# Fitting a Nanobody to a Barstar Domain

How does a protein grip a surface where oily side chains lie among charges and exposed backbone? Covering hydrocarbon is usually favorable, but each polar group stripped of water needs a new partner. That was the problem posed by this site on a barstar (barnase inhibitor) domain-containing protein from Actinomycetota.

The target sequence: MPKKEPKELIVDLRGRPIDTFDDFYDAITEPCGLPDWFGRNPDALRDTLQVGGISEIVDSYDRIVFHIDRRGVFSKNNVDTRAFRAAFAGRQSQLIVHRAE

The starting nanobody: DVQLVESGGGLVQPGGSLRLSCAASGFTISSDLTGWFRQAPGKEREFIGAITSRLGVTFYAISEKGRFTISRDNSKNTLYLQMNSLRPEDTAVYYCAKLLRGFYYPPRNVDYWGQGTLVTVSS

The two are predicted to dock like this:
Amino acid sequence: MPKKEPKELIVDLRGRPIDTFDDFYDAITEPCGLPDWFGRNPDALRDTLQVGGISEIVDSYDRIVFHIDRRGVFSKNNVDTRAFRAAFAGRQSQLIVHRAE
Amino acid sequence: DVQLVESGGGLVQPGGSLRLSCAASGFTISSDLTGWFRQAPGKEREFIGAITSRLGVTFYAISEKGRFTISRDNSKNTLYLQMNSLRPEDTAVYYCAKLLRGFYYPPRNVDYWGQGTLVTVSS
């Protein structure tokens, strides 16, 4: 049985100075059509990506795939980065962190 | 006063590559959300992808995994679409567009359209 191809939105953040979580939220606001009241925290992100009802743009896709460089907070493993990565728990939307080399 | 002029379309064989240009005037391309659409014969215009204003983040609705790449040259006020590994299904009129901020359901969220450039992928 061939796999059904999901409708994806691909957001490419590589090569951009995305070093903090705020930088990430700033960068995805336009591509993901985030409303002005978006909470800019991991719970809000998870709700938007996995539950829905926050962005009509995001809700029109089966999943969002983010490509980002391994830099700033995204190169660390602490309580804050684990909370952030938990927004992508599950199999739908993905954060792909790329090594420089 | 806002004008978008596409160029670079033409006939190309399957597997080939083509780079489309969109020369913008009447606004600064890095200050707005701009992107590319296409319309195949008998179909509605389809959103391909866009590049955000200041950060230049690219995003794509087409699931063609790297075949299409959007870029811009701010010094030339020009938007580009690089298309690789072209297939007959890519045959369409390609439009660049200045998009409205916020929610966009193409094409109603387009502020200004270019005139279009025809790409034909055929043996």

All structures and effects here came from computation, not experiment. Numbering runs sequentially along each chain, without an antibody scheme.

In the starting model, the binder's Thr58 and Tyr60 paired backbone to backbone with Asp12 and Ile10 of a target strand. CDR2 also lay across the target's helical Ala27, Glu30 and Pro31, with CDR1 and CDR3 adding contacts. Each candidate carried one binder mutation and was compared with its parent, the best design up to that point.

## 1. Phe59Arg

In silico, Phe59Arg sharply lowered affinity for the target. The parent's CDR2 phenylalanine rested on the target's Val11 and Pro31, whereas the arginine candidate could not be placed reliably. Those nonpolar partners probably offered nothing to compensate a buried charge.

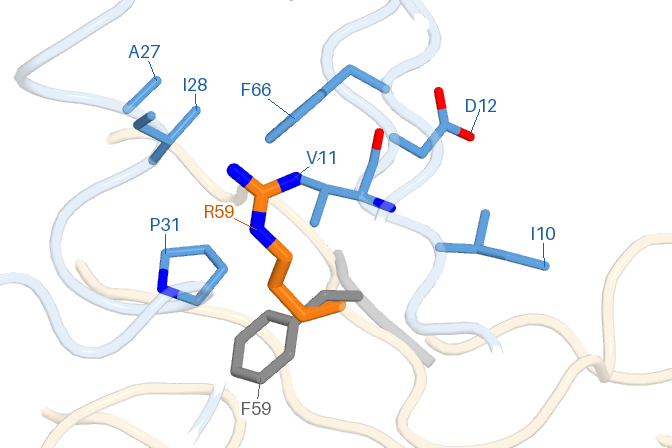
Phe59Arg laid onto the parent's pose near target Val11 and Pro31, with the old side chain gray, the new one orange and target residues blue. Here and below, any dashes link polar atoms that lie close in one sampled model; the text follows the consensus of the predictions, so the two can differ.

## 2. Thr52Ser

The Thr52Ser variant outperformed the parent in predicted binding. Threonine at this CDR2 position had touched the target's Glu30 and Pro31. Serine kept only Glu30, but the binder's Val57 gained contact with target Ala27 and Pro31. Removing a methyl group may have let the loop settle more snugly against the helix. This candidate became the parent.

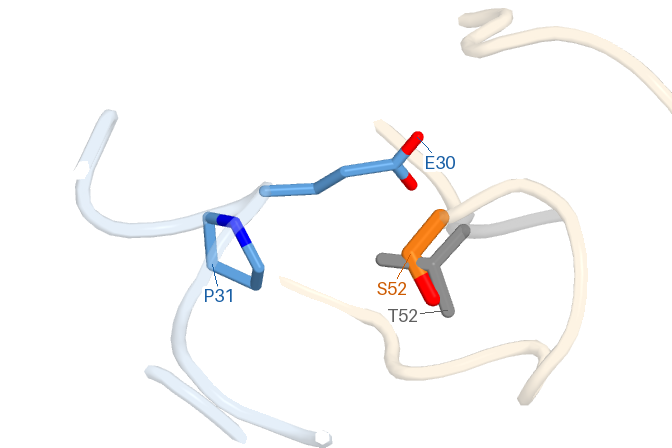
Thr52Ser beside target Glu30 and Pro31.

## 3. Val57Asn

Where Val57Asn was made, computed affinity fell steeply. This CDR2 valine had nestled among the target's Leu13, Arg16, Ala27 and Pro31, and with asparagine no dependable arrangement emerged. The two side chains are similar in size, so the likely cost was putting a water-loving amide into largely hydrocarbon surroundings.

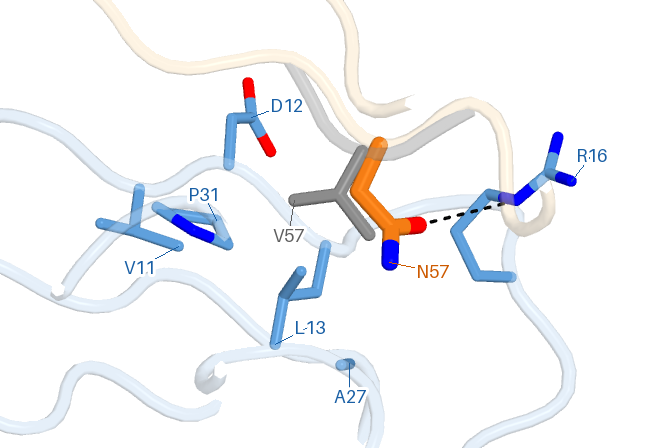
Val57Asn among target Leu13, Arg16, Ala27 and Pro31.

## 4. Tyr104Ile

In the model, Tyr104Ile left affinity essentially unaltered. In CDR3, tyrosine had leaned on the target's Ile57, while isoleucine met neighboring Glu56 instead. The aromatic ring appeared dispensable, but the exchange brought no advantage and was not kept.

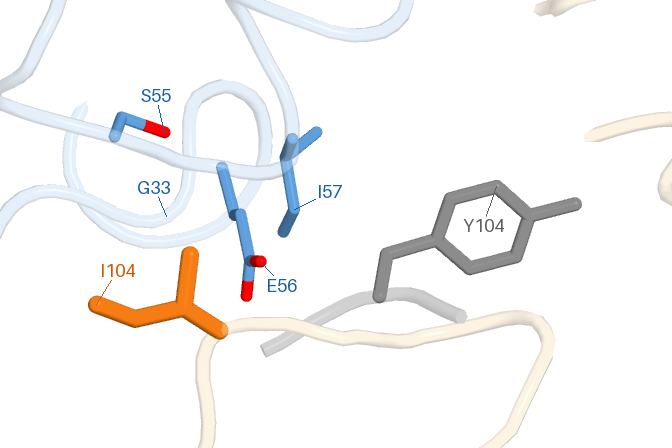
Tyr104Ile near target Glu56 and Ile57, with the parent laid onto the new pose.

## 5. Phe59Glu

The Phe59Glu variant's predicted binding fell far short of the parent's. No trustworthy complex remained once the ring against target Val11 and Pro31 became a carboxylate. Both signs of charge had now fared badly here, which suggested that the patch needed a nonpolar partner.

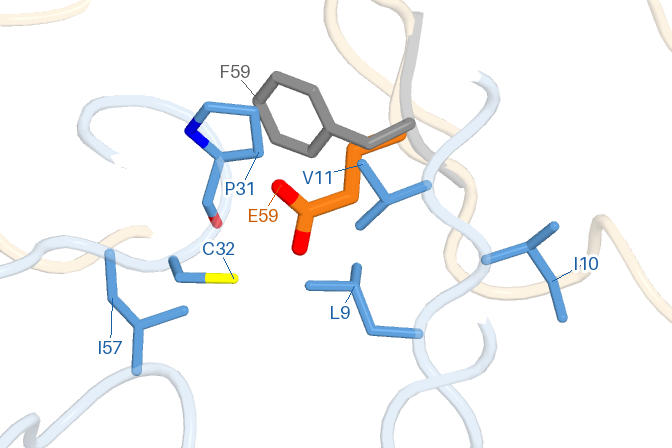
Phe59Glu laid onto the parent's pose near target Leu9, Val11 and Pro31.

## 6. Ser53Lys

With Ser53Lys, modelled affinity was preserved. This CDR2 serine had hydrogen-bonded to the target's Glu30 through both backbone and side chain. Lysine kept the backbone bond and lay against the glutamate without forming a salt bridge, so opposite charges did not guarantee a pairing. Elsewhere, binder Leu33 gained contact with target Glu30, and binder Tyr105 left target Glu56. Serine stayed.

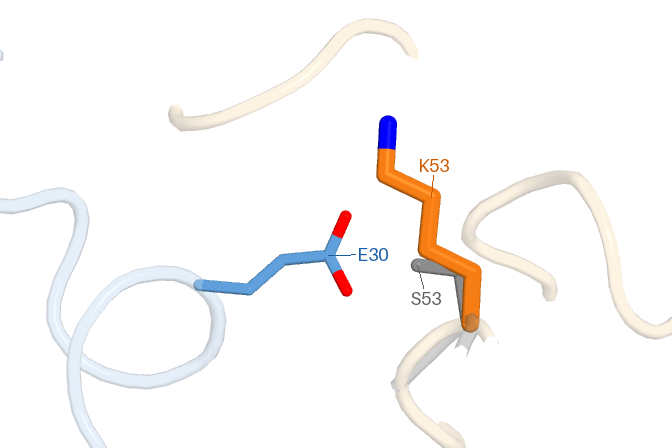
Ser53Lys beside target Glu30.

## 7. Ser52Arg

By computation, Ser52Arg greatly weakened binding. Serine had sat directly against the target's Glu30, where an arginine might seem attractive, yet this candidate found no convincing binding position. Since serine had also beaten threonine, space probably mattered more here than complementary charge.

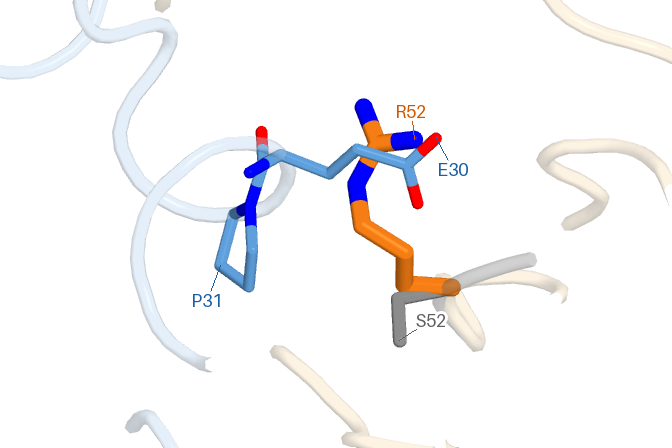
Ser52Arg laid onto the parent's pose beside target Glu30 and Pro31.

## 8. Leu33His

The Leu33His variant underperformed the parent by a wide margin in predicted binding. The CDR1 leucine had only grazed the target's Glu30. Histidine made fuller contact with it, while binder Tyr105 lost target Glu56. Those shifts did not readily explain so large a drop, though partly burying a polar ring in place of leucine may have contributed.

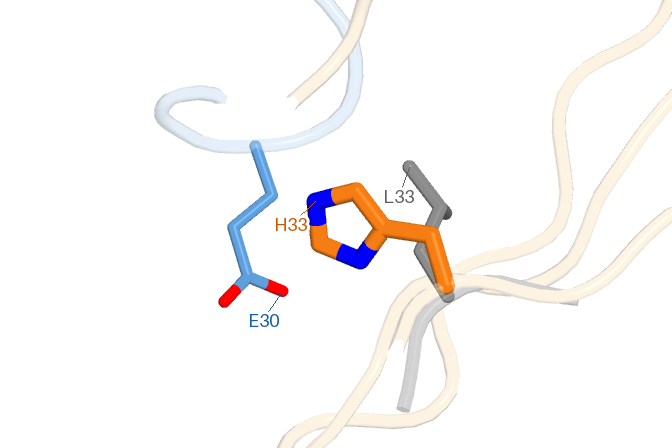
Leu33His beside target Glu30.

## 9. Ser53His

Where Ser53His was made, expected affinity held steady. Histidine kept both kinds of hydrogen bond to target Glu30 and also pressed against it, and binder Arg54 gained a salt bridge to target Asp26. However, binder Val57 lost target Ala27 and Pro31, and binder Tyr105 lost target Glu56. Gains and losses plausibly cancelled, and the parent was retained.

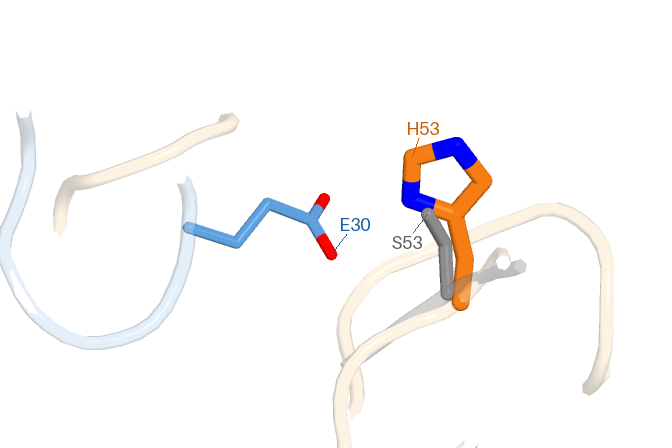
Ser53His beside target Glu30.

## 10. Ser53Asp

In silico, Ser53Asp made little difference to affinity. Aspartate gave up the side-chain hydrogen bond and brought a negative charge near the target's Glu30, yet the backbone bond survived. Every residue tried here shared that bond, which may explain the tolerance. The mutation was not carried forward.

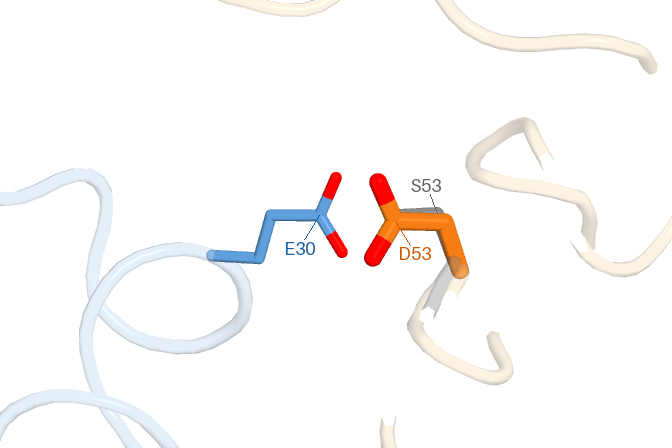
Ser53Asp beside target Glu30.

## 11. Phe59Trp

The Phe59Trp variant's computed binding lagged far behind the parent's. The larger ring kept target Val11 and Pro31 and reached Leu9 and Glu30 too. Binder Leu33 also gained target Glu30, and binder Phe103 gained contact with target Ser55 and a backbone bond to Glu56. Meanwhile, binder Val57 lost target Arg16 and Pro31, and binder Tyr104 lost target Ile57. The extra bulk seemingly unsettled the surrounding fit, so nonpolar character alone was not enough.

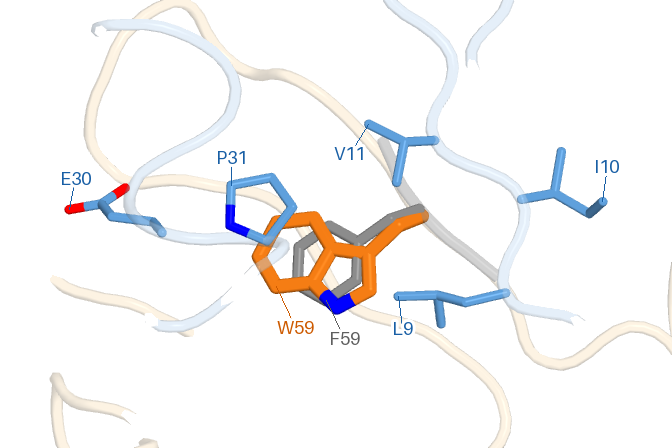
Phe59Trp among target Leu9, Val11, Glu30 and Pro31.

## 12. Tyr104Val

With Tyr104Val, predicted affinity climbed. Tyrosine had rested on the target's Ile57, whereas valine merely brushed Glu56 and Ile57, so the contacts did not account for the gain. Given that isoleucine had been neutral, CDR3 perhaps sat more comfortably with a still smaller residue. This candidate became the parent, carrying Ser52 with it.

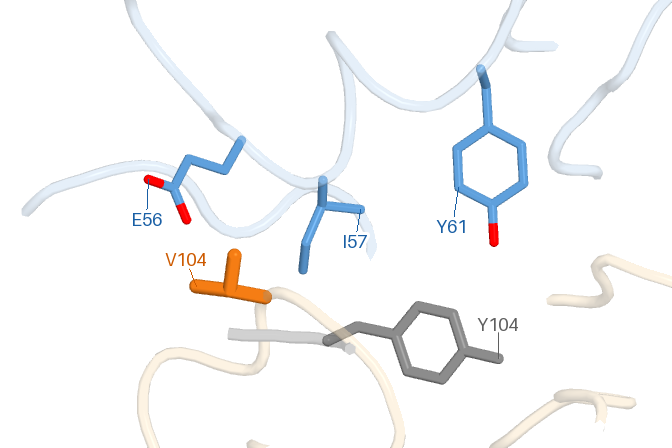
Tyr104Val near target Glu56, Ile57 and Tyr61.

## 13. Pro106Lys

In the model, Pro106Lys raised affinity. Neither residue at this CDR3 position made lasting contact with the target. Next door, however, binder Tyr105 left target Glu56 and Ser60 and hydrogen-bonded to the backbone of Glu30. The binder's Leu33 and Ser52 also gained target Glu30 and Pro31, respectively. Proline restricts the backbone, and replacing it may have freed the loop to reposition its tyrosine. The mutation joined the parent.

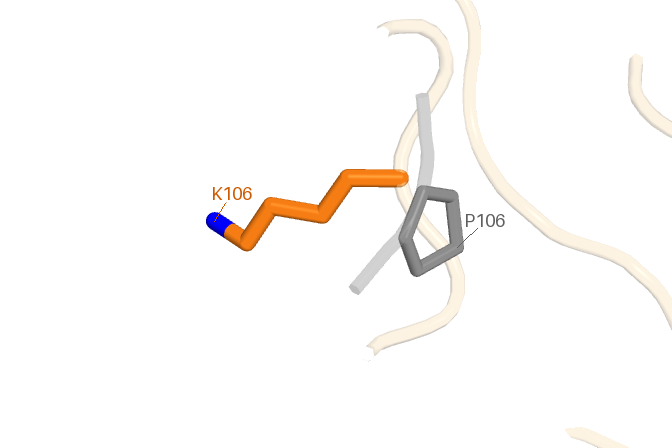
Pro106Lys, with no target residue close enough to be drawn.

## 14. Tyr105Phe

The Tyr105Phe variant's predicted binding paralleled the parent's. This CDR3 tyrosine had hydrogen-bonded to the target backbone at Glu30 and Pro31 while touching target Ile57. Phenylalanine, lacking the hydroxyl, lay against target Leu9, Ile57 and Tyr61, and binder Ser52 lost target Pro31. Broader nonpolar contact apparently made up for the missing bonds. Tyrosine was kept.

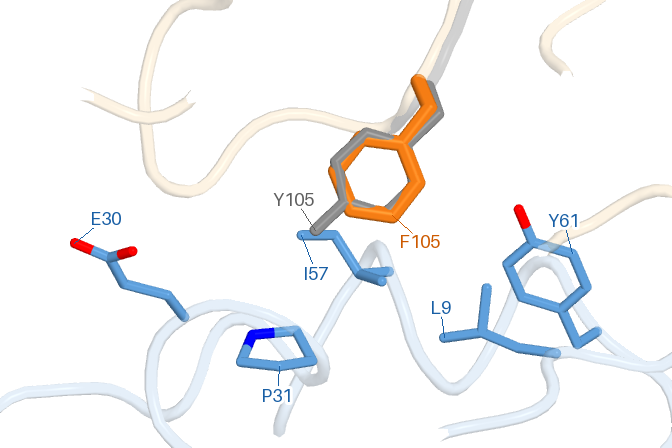
Tyr105Phe among target Leu9, Glu30, Pro31, Ile57 and Tyr61.

## 15. Tyr105Ser

Where Tyr105Ser was made, modelled affinity plunged. Serine made none of tyrosine's contacts and only skimmed target Glu56. The binder's Leu33 and Arg101 also stopped packing against target Glu30, as did its Ser52 against target Pro31. Set beside phenylalanine, this pointed to the ring as the important feature, one that a hydroxyl on a short side chain could not replace.

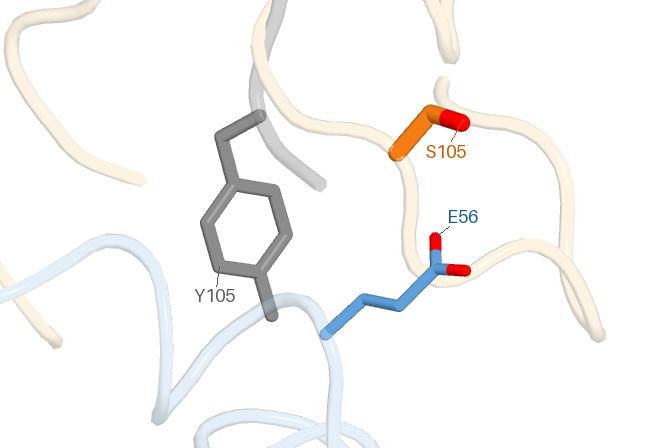
Tyr105Ser near target Glu56, with the parent laid onto the new pose.

## 16. Leu33Asp

By computation, Leu33Asp cut affinity severely. Leucine lay against target Glu30 in this parent, and the aspartate candidate yielded no reliable complex. Repulsion between carboxylates may have played a part, but histidine had also fared badly, so losing a nonpolar side chain was the likelier common cause.

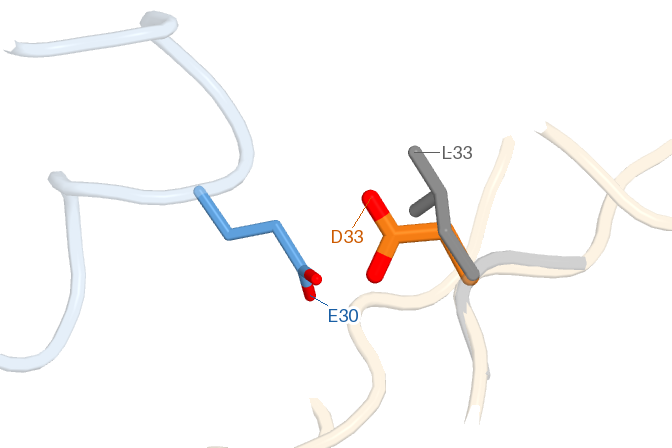
Leu33Asp laid onto the parent's pose beside target Glu30.

## 17. Val57Trp

The Val57Trp variant roughly matched the parent in expected binding. Tryptophan kept target Leu13 and Ala27, gave up Pro31 and reached Arg16 and Ile18, while binder Leu55 lost target Ala27. Taken with asparagine, this suggested a position that needed hydrophobic surface but had room to spare. Valine remained.

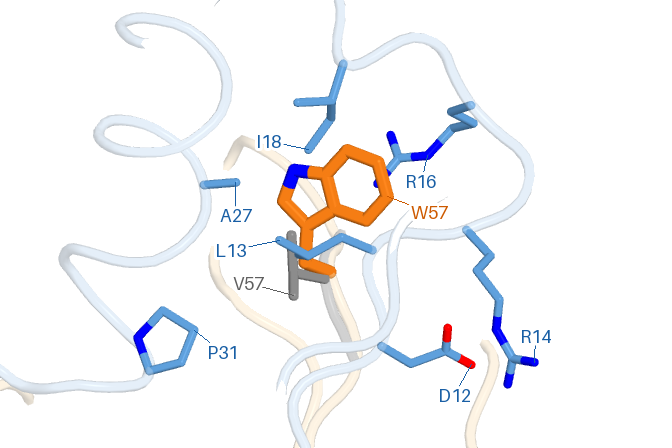
Val57Trp among target Leu13, Arg16, Ile18, Ala27 and Pro31.

## 18. Phe103Val

With Phe103Val, predicted affinity was about unchanged. Both residues at this CDR3 position made only glancing contact with the target's Ile57, so there was probably little to lose by removing the ring. The parent stood.

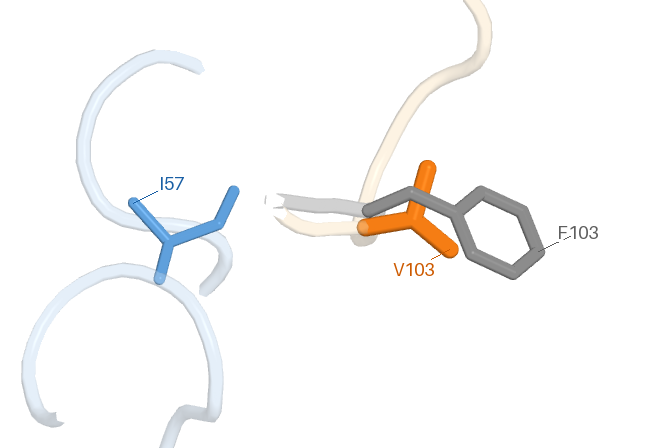
Phe103Val near target Ile57.

## What this target wanted from a binder

The best design combined Thr52Ser, Tyr104Val and Pro106Lys, and its predicted binding far surpassed that of the starting nanobody.

Its sequence: DVQLVESGGGLVQPGGSLRLSCAASGFTISSDLTGWFRQAPGKEREFIGAISSRLGVTFYAISEKGRFTISRDNSKNTLYLQMNSLRPEDTAVYYCAKLLRGFVYKPRNVDYWGQGTLVTVSS

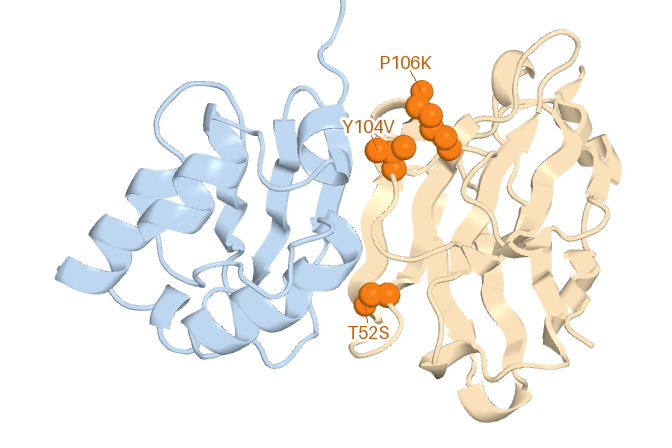
The final complex, with the target pale blue, the binder pale orange and the side chains changed by Thr52Ser, Tyr104Val and Pro106Lys as orange spheres.

The predictions favored an interface built around CDR2. Backbone hydrogen bonds tied the binder's Thr58 and Tyr60 to the target strand, and its Leu55 to target Arg16. The target's Glu30 received hydrogen bonds from binder Ser53 and a salt bridge from binder Arg101.

Among the binder's side chains, the models preferred phenylalanine at 59, covering target Leu9, Val11 and Pro31, and a hydrophobic residue, small or large, at 57. They also favored a small serine at 52, leucine at 33 and an aromatic ring at 105, flanked by valine at 104 and lysine in place of proline at 106. Positions 53 and 103 tolerated the substitutions tried.

The predictions argued against charge or extra bulk at binder position 59, arginine at 52, polar replacements at 33 and 57, and loss of the ring at 105. Side chains of suitable size and polarity served this site better than simply adding contacts.